The site on this target, an FPG-type domain-containing protein from Actinomycetes, poses a mixed chemical problem. Its strands offer backbone groups and greasy side chains, while the neighbouring helices and loops add glycines and charges of both signs. A binder has to cover the nonpolar surface while replacing the hydrogen bonds that polar groups would otherwise make with water.

Target sequence: MYKSQEGPLALRVRLVEGGGFEVTEAGTRKQVAVYVVRDPQEVPGVARLGPDPLGDGFTREAFGRMLAGEGRQIKGVLRDQGVLAGIGNAYSDEILHVARMSPFKAAASLSEEETDLLYAAIGTTLRDAVARSGALEPGKLKAEKKSGMRVHGRTGEACPVCGDRVREVVYRDRSMQYCPTCQTGGKVLADRRMSRLLN

Starting minibinder, 88 residues: MVIVVVALNLDDAYAALYEHRKEIRALGLDFEVLKDDNGNVVIIFYFLDKDGKIIKDDTYVVVIVYKGDPDDPDHPLIIRFWGDDDDN

The two are predicted to dock like this:
Amino acid sequence: MYKSQEGPLALRVRLVEGGGFEVTEAGTRKQVAVYVVRDPQEVPGVARLGPDPLGDGFTREAFGRMLAGEGRQIKGVLRDQGVLAGIGNAYSDEILHVARMSPFKAAASLSEEETDLLYAAIGTTLRDAVARSGALEPGKLKAEKKSGMRVHGRTGEACPVCGDRVREVVYRDRSMQYCPTCQTGGKVLADRRMSRLLN
Amino acid sequence: MVIVVVALNLDDAYAALYEHRKEIRALGLDFEVLKDDNGNVVIIFYFLDKDGKIIKDDTYVVVIVYKGDPDDPDHPLIIRFWGDDDDN
């Protein structure tokens, strides 16, 4: 039995053929809302979704078309759920490290070779994350997540590829981690530019 | 069999749900994982027909919206899936 703290039950669904699922939130804060709707777009704030990056519809050619004419920086594009559904802050850092690419690089400026590298990095990073995933105790979740990361959450630590110091840029309510040697030609990135470009 | 997904953010939810996708599909479910306009983690559960296709007519989907706090690992989203284990 795998529970660290029983929290309030938010939802239980029992399937007609047996089995089901239930949603709980550890602790006392109510941060879960549940909607039962005919169409997900009836839920406030849910935008039209881009393809799943591990799905069959996400091809190299489709990715190239998504980047063409896109003036935003690549980290913001990777996190945009209307472009790709499912990549968050942590794995966007990991993908860009694998691709050896600056998060500040404009998406429309990627060459065909850079697009090839980024497309491959998306698949590699996400499949590796899936392979490492498992049941985690809530109290150990942060430590287990960090052990699987190359740069995200590792500010000040050595890059596992080159040994340079992992750096961060802080913006609004989160941070971005990167390796300057691997990703930015040794250049340390400035916070002010990030706050504009990660929206 | 019991599957437990524990997530603090979008990336956790995506990886954990995808790891168990075959088992979740065997229960008659599939999913999408995203962020909404406010940055909340959103998980959409779809019901599958007998051919494994998402049912589109005369049905519902279940949408879970979770506002995570990356600085507070004591308040994760927890989803438990269970099957009918009476087939012994």

All structures and binding effects described here come from computation, and none has been measured. Each step makes one or two swaps in the binder and is compared with the parent sequence, the best design up to that point.

## Step 1: Tyr14 and Ile44

What follows from changing Tyr14 to Ser and Ile44 to Met?

Predicted affinity decreases, and the parent sequence stays. On the binder's helix, Tyr14 hydrogen-bonds to target Asp52 and the Leu54 backbone, and lies against target Pro53 and Gly86. Serine keeps no steady contact. Met44, in strand 3, retains target Pro40 and adds Val46, so the missing tyrosine is the likelier cause, though neither swap is tested alone.

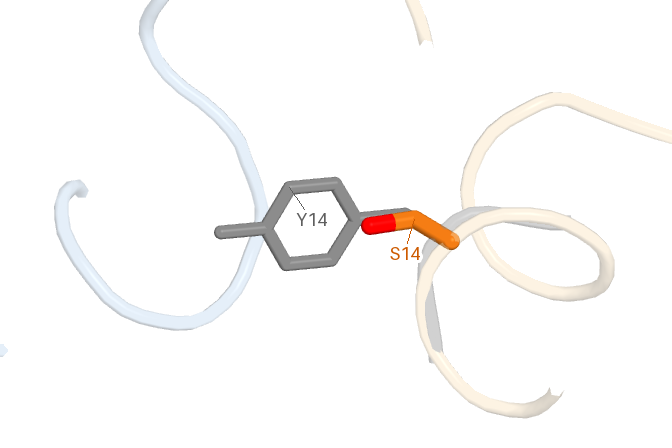
Tyr14 to Ser, with the old binder overlaid on the new pose, the old side chain gray and the new one orange; target residues, blue in other close-ups, are too distant to appear. Throughout, dashed lines are the polar contacts of just the one model drawn; the text goes by what most predictions agree on, which may be fewer bonds.

## Step 2: Asp37

Does swapping Asp37 to His in a binder loop matter?

The swap is predicted to be tolerated, but is not kept. Both residues make a backbone-to-backbone hydrogen bond with target Gly45, which plausibly depends little on the side chain.

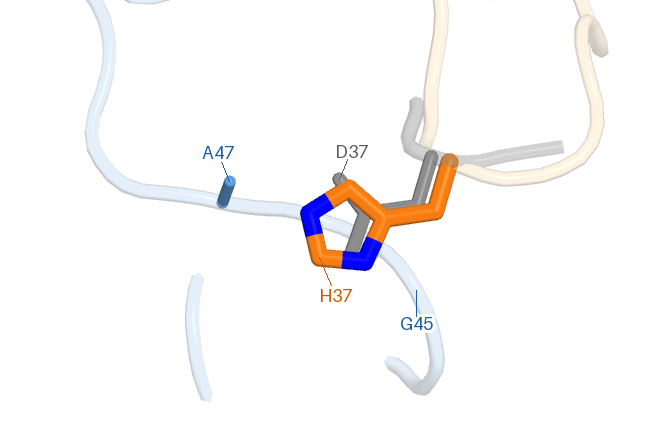
Asp37 to His, beside target Gly45 and Ala47.

## Step 3: Tyr60 and Leu77

How does the binder fare with Tyr60 to Lys and Leu77 to Phe?

Predicted affinity is essentially unchanged, and neither is retained. In strand 4, lysine lies along target Val36, Val37 and Arg38 as tyrosine does, its hydrocarbon stem perhaps standing in for the ring. Position 77, in strand 5, only grazes the target either way.

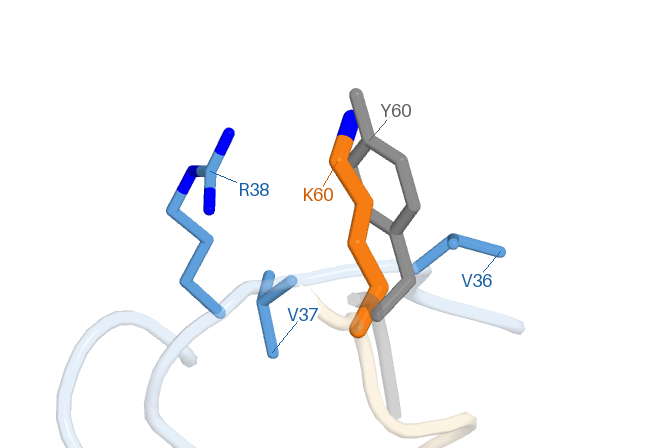
Tyr60 to Lys, with target Val36, Val37 and Arg38.

## Step 4: Val65

What does Val65 to Arg do in strand 4?

It leaves predicted affinity about level, so valine stays. Arginine preserves the backbone pairing with target Ala33 and adds hydrogen bonds to target Tyr35 and the Pro44 backbone. These may only repay the cost of taking a charged group partly out of water.

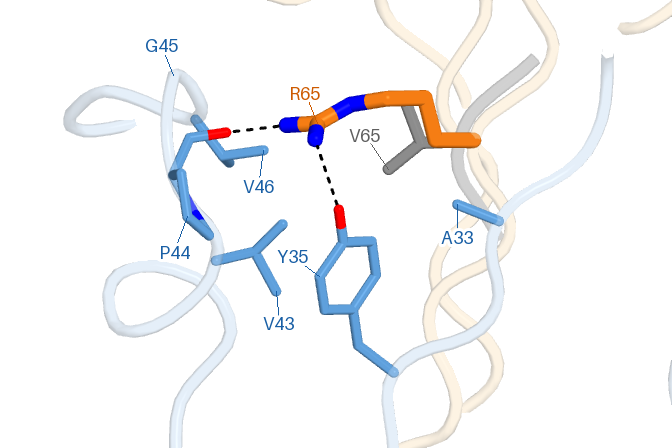
Val65 to Arg, near target Ala33, Tyr35 and Pro44.

## Step 5: Glu19

What if a charge on the helix is reversed, with Glu19 to Arg?

Predicted affinity increases, and Arg19 joins the parent sequence. Glutamate touches target Ser133 and hydrogen-bonds to the Gly134 backbone. Arginine gives up that bond but reaches target Val130 as well as Ser133, suggesting that its longer side chain covers this partly nonpolar patch better.

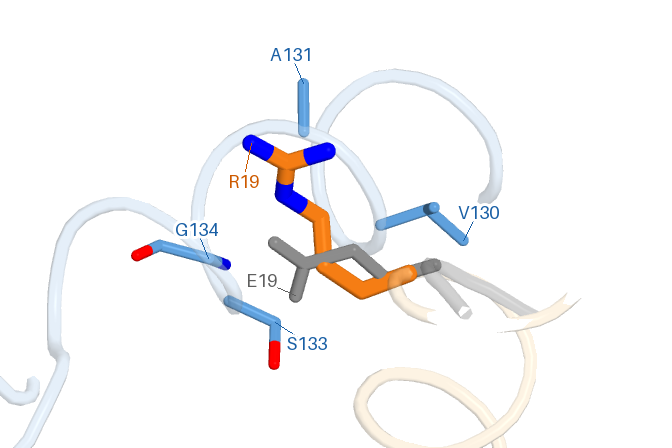
Glu19 to Arg, with target Val130, Ser133 and Gly134.

## Step 6: Val63 and Lys67

How do Val63 to Ile and Lys67 to Ile work together?

The pair is predicted to be damaging and is dropped. Position 63 in strand 4 and position 67 in the following loop keep their backbone pairings with target Tyr35 and Gln31, and Ile63 adds target Pro40. However, another hydrogen bond to Gln31 disappears, as does packing against target Val34 and Val46. The fit may be disturbed, but neither swap can be singled out.

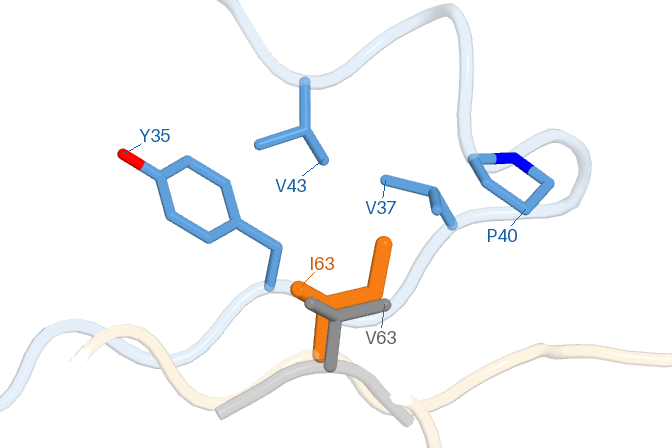
Val63 to Ile, among target Tyr35, Val37, Pro40 and Val43.

## Step 7: Val62

What difference does one carbon make, in Val62 to Ile?

This swap is predicted to be advantageous and is carried forward. From strand 4, valine touches target Phe21, while isoleucine also reaches target Val13. The extra carbon probably fills spare room against the target's hydrophobic strands.

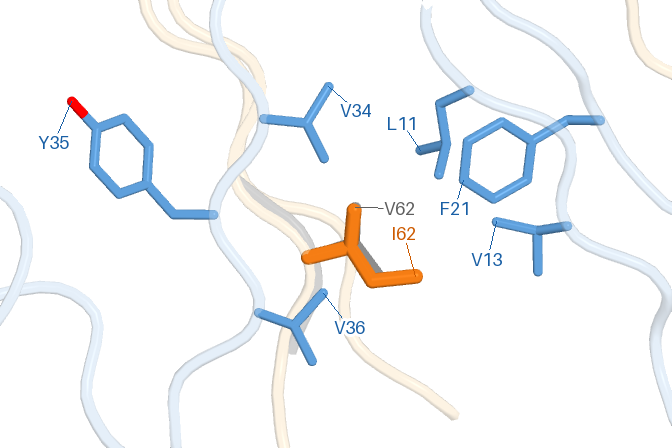
Val62 to Ile, with target residues including Val13 and Phe21.

## Step 8: Val63 and Trp82

What comes of combining Val63 to Met with Trp82 to Gln?

Predicted affinity holds about steady, and the parent sequence stands. In strand 5, Trp82 spreads over target Arg12 and Gly19 through Glu22, whereas glutamine keeps only the backbone bond to Gly20. Met63 meanwhile adds target Val37, Pro40 and Val46. A gain may offset a loss, though the swaps are not separated.

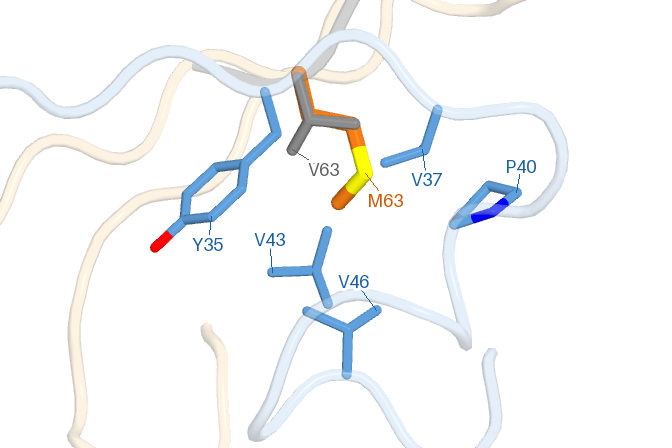
Val63 to Met, with target Val37, Pro40, Val43 and Val46.

## Step 9: Tyr18 and Trp82

What happens when Tyr18 to Arg and Trp82 to Asp replace rings with charges?

Predicted affinity decreases, so both rings stay. On the helix, Arg18 trades tyrosine's hydrogen bond to target Asp52 for a salt bridge and still touches target Leu54 and Val130. Asp82 loses tryptophan's packing and brings an acid near target Glu22. That seems the likelier cost, with no Met63 to compensate as it may in step 8, but Arg18 could contribute.

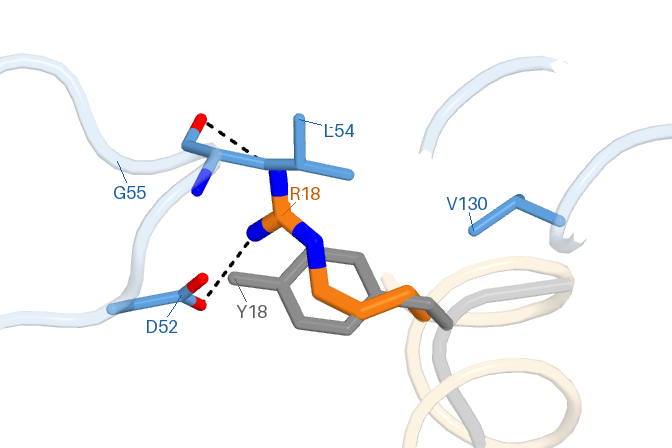
Tyr18 to Arg, beside target Asp52, Leu54 and Val130.

## Step 10: Asp84

How does the binder's tail respond to Asp84 to Pro?

Proline is predicted to be tolerated, though it is not adopted. Aspartate only brushes the target's Glu17 to Gly19 loop, and proline rests on Gly18, apparently too small a difference to matter.

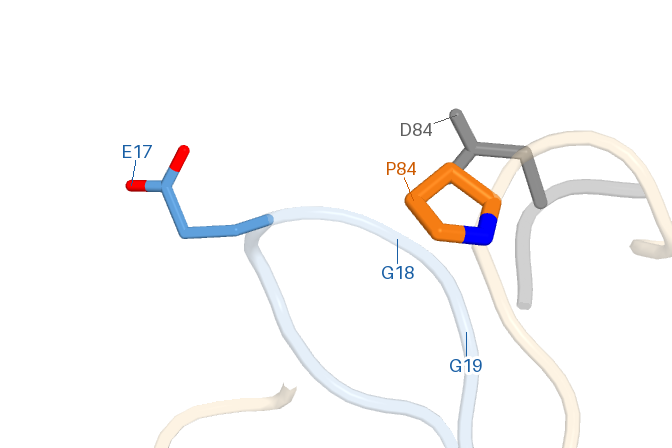
Asp84 to Pro, next to target Glu17, Gly18 and Gly19.

## Step 11: Leu29 and Tyr46

What is the effect of Leu29 to Lys with Tyr46 to Val?

Predicted affinity decreases sharply, and both are discarded. Leu29, in strand 2, nestles against target Leu15 and Phe21, while lysine leaves them for Gly20. Tyr46, in strand 3, merely skims target Pro40, and valine makes no lasting contact. Placing a charge at a greasy patch is the likelier problem, although the tyrosine might also support the binder's own fold.

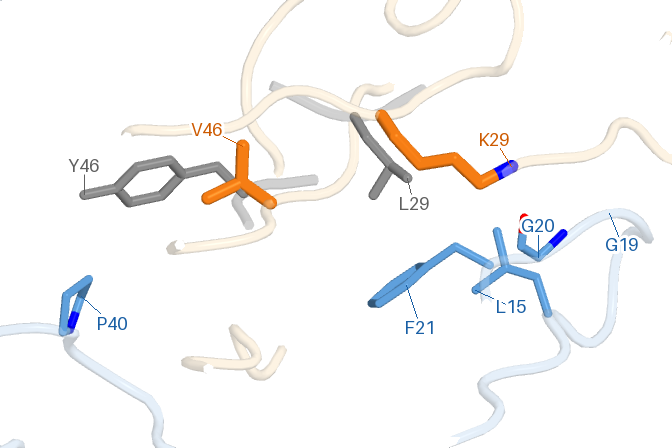
Leu29 to Lys and Tyr46 to Val, with target Leu15, Gly20, Phe21 and Pro40.

## Step 12: Arg19 and Ile79

Where do Arg19 to Val and Ile79 to Lys lead?

Together they are predicted to be damaging, and neither is kept. Val19 still touches target Val130 and Ser133 but loses a hydrogen bond to the latter's backbone. In strand 5, Lys79 gains target Thr24 and a backbone bond to Glu22, yet abandons Val23. Binder Ile62 and Ile64 also lose target Val13 and Val23, respectively. Lysine may unsettle this hydrophobic cluster, though either swap could be responsible.

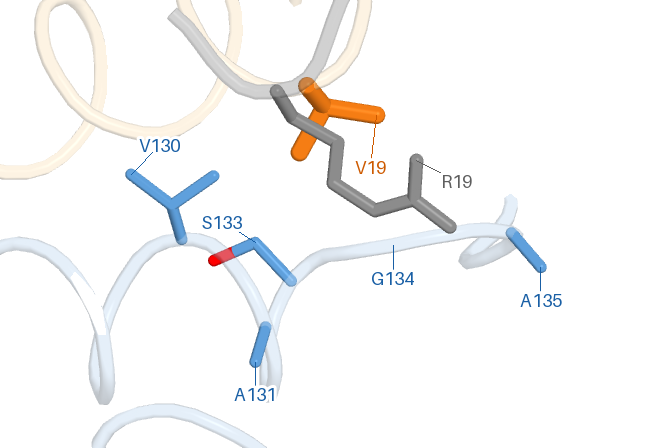
Arg19 to Val, near target Val130, Ser133 and Gly134.

## Step 13: Tyr60

Does a smaller side chain, Tyr60 to Val, change the prediction?

Predicted affinity hardly moves, and tyrosine remains. Valine keeps the contact with target Val36 and also touches Val37. Together with step 3, this suggests that the ring is dispensable.

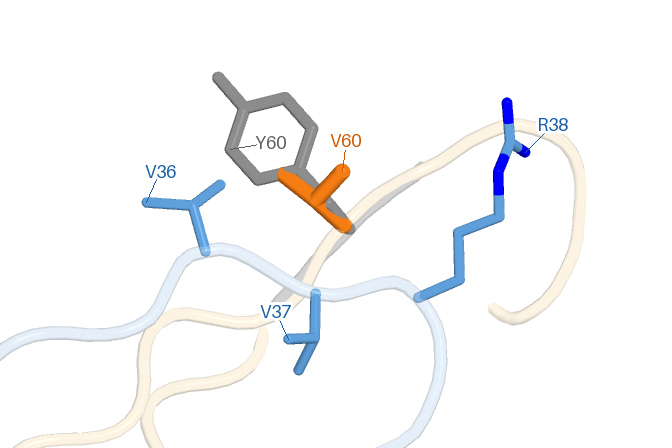
Tyr60 to Val, alongside target Val36, Val37 and Arg38.

## Step 14: Thr59

What about Thr59 to Val, in the loop before strand 4?

The swap is predicted to be neutral and is left out. Threonine and valine have similar shapes, and both sit at the fringe near target Arg38. Binder Asp58 gains a salt bridge to that arginine while contacts elsewhere lapse, with no evident net benefit.

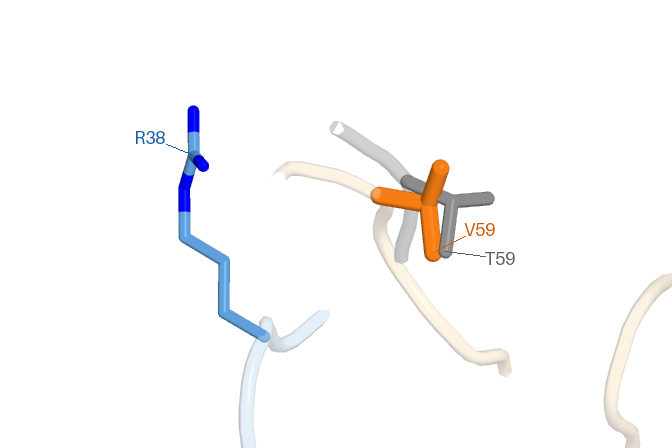
Thr59 to Val, beside target Arg38.

## Step 15: Glu32 and Lys35

How does strand 2 take Glu32 to Lys and Lys35 to Gln?

Predicted affinity increases, and both enter the parent sequence. Lys35 sits near the like charge of target Arg79, whereas neutral glutamine hydrogen-bonds to it. Glu32 scarcely reaches target Leu49, while Lys32 bonds to the backbone of target Gly50. Relief of repulsion and new hydrogen bonds are both plausible causes, and the credit cannot be divided.

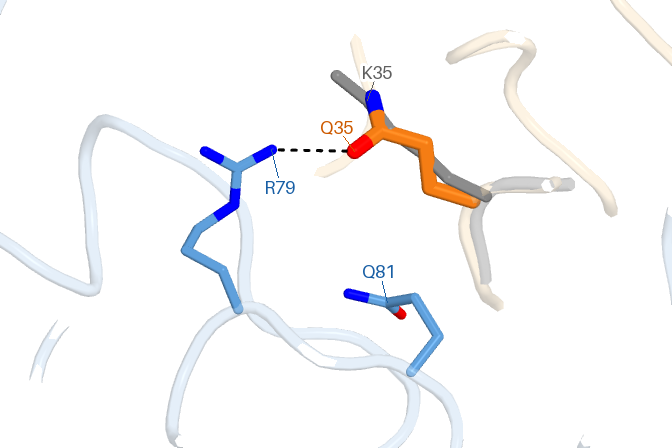
Lys35 to Gln, with target Arg79 and Gln81.

## The resulting design

The best design of the series carries Glu19 to Arg, Glu32 to Lys, Lys35 to Gln and Val62 to Ile. Its predicted affinity is far above that of the start, and its interface is modelled with confidence.

Final sequence: MVIVVVALNLDDAYAALYRHRKEIRALGLDFKVLQDDNGNVVIIFYFLDKDGKIIKDDTYVIVIVYKGDPDDPDHPLIIRFWGDDDDN

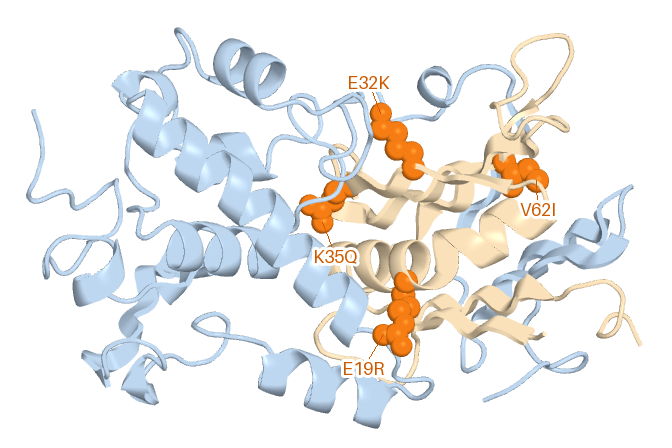
The final complex, with the target pale blue, the binder pale orange and side chains that differ from the start as orange spheres.

## What does this target want from a binder?

The predictions favor backbone pairing backed by hydrophobic packing. Binder strand 4 and the adjoining loop pair with target Gln31 through Val37, and strand 5 with target Gly20 through Thr24. Nonpolar binder residues Leu29, Ile62 and Ile79 cover target Val13, Leu15, Phe21 and Val23, with isoleucine preferred to valine at 62 and Trp82 adding a broad ring alongside.

On the binder's helix, the favored arrangement has Asp11 bonding to the target backbone from Gly88 to Tyr91, Tyr14 and Tyr18 engaging target Asp52, and a long Arg19 against target Val130. In strand 2, it pairs Lys32 with a neutral, polar Gln35 facing target Arg79.

Binder positions 37, 59, 60, 65 and 84 accept the swaps tried without predicted gain. The warnings come from paired swaps and so are less certain, but the predictions argue against lysine at 29 or 79, a small residue at 14, charges replacing the rings at both 18 and 82, and isoleucines at both 63 and 67.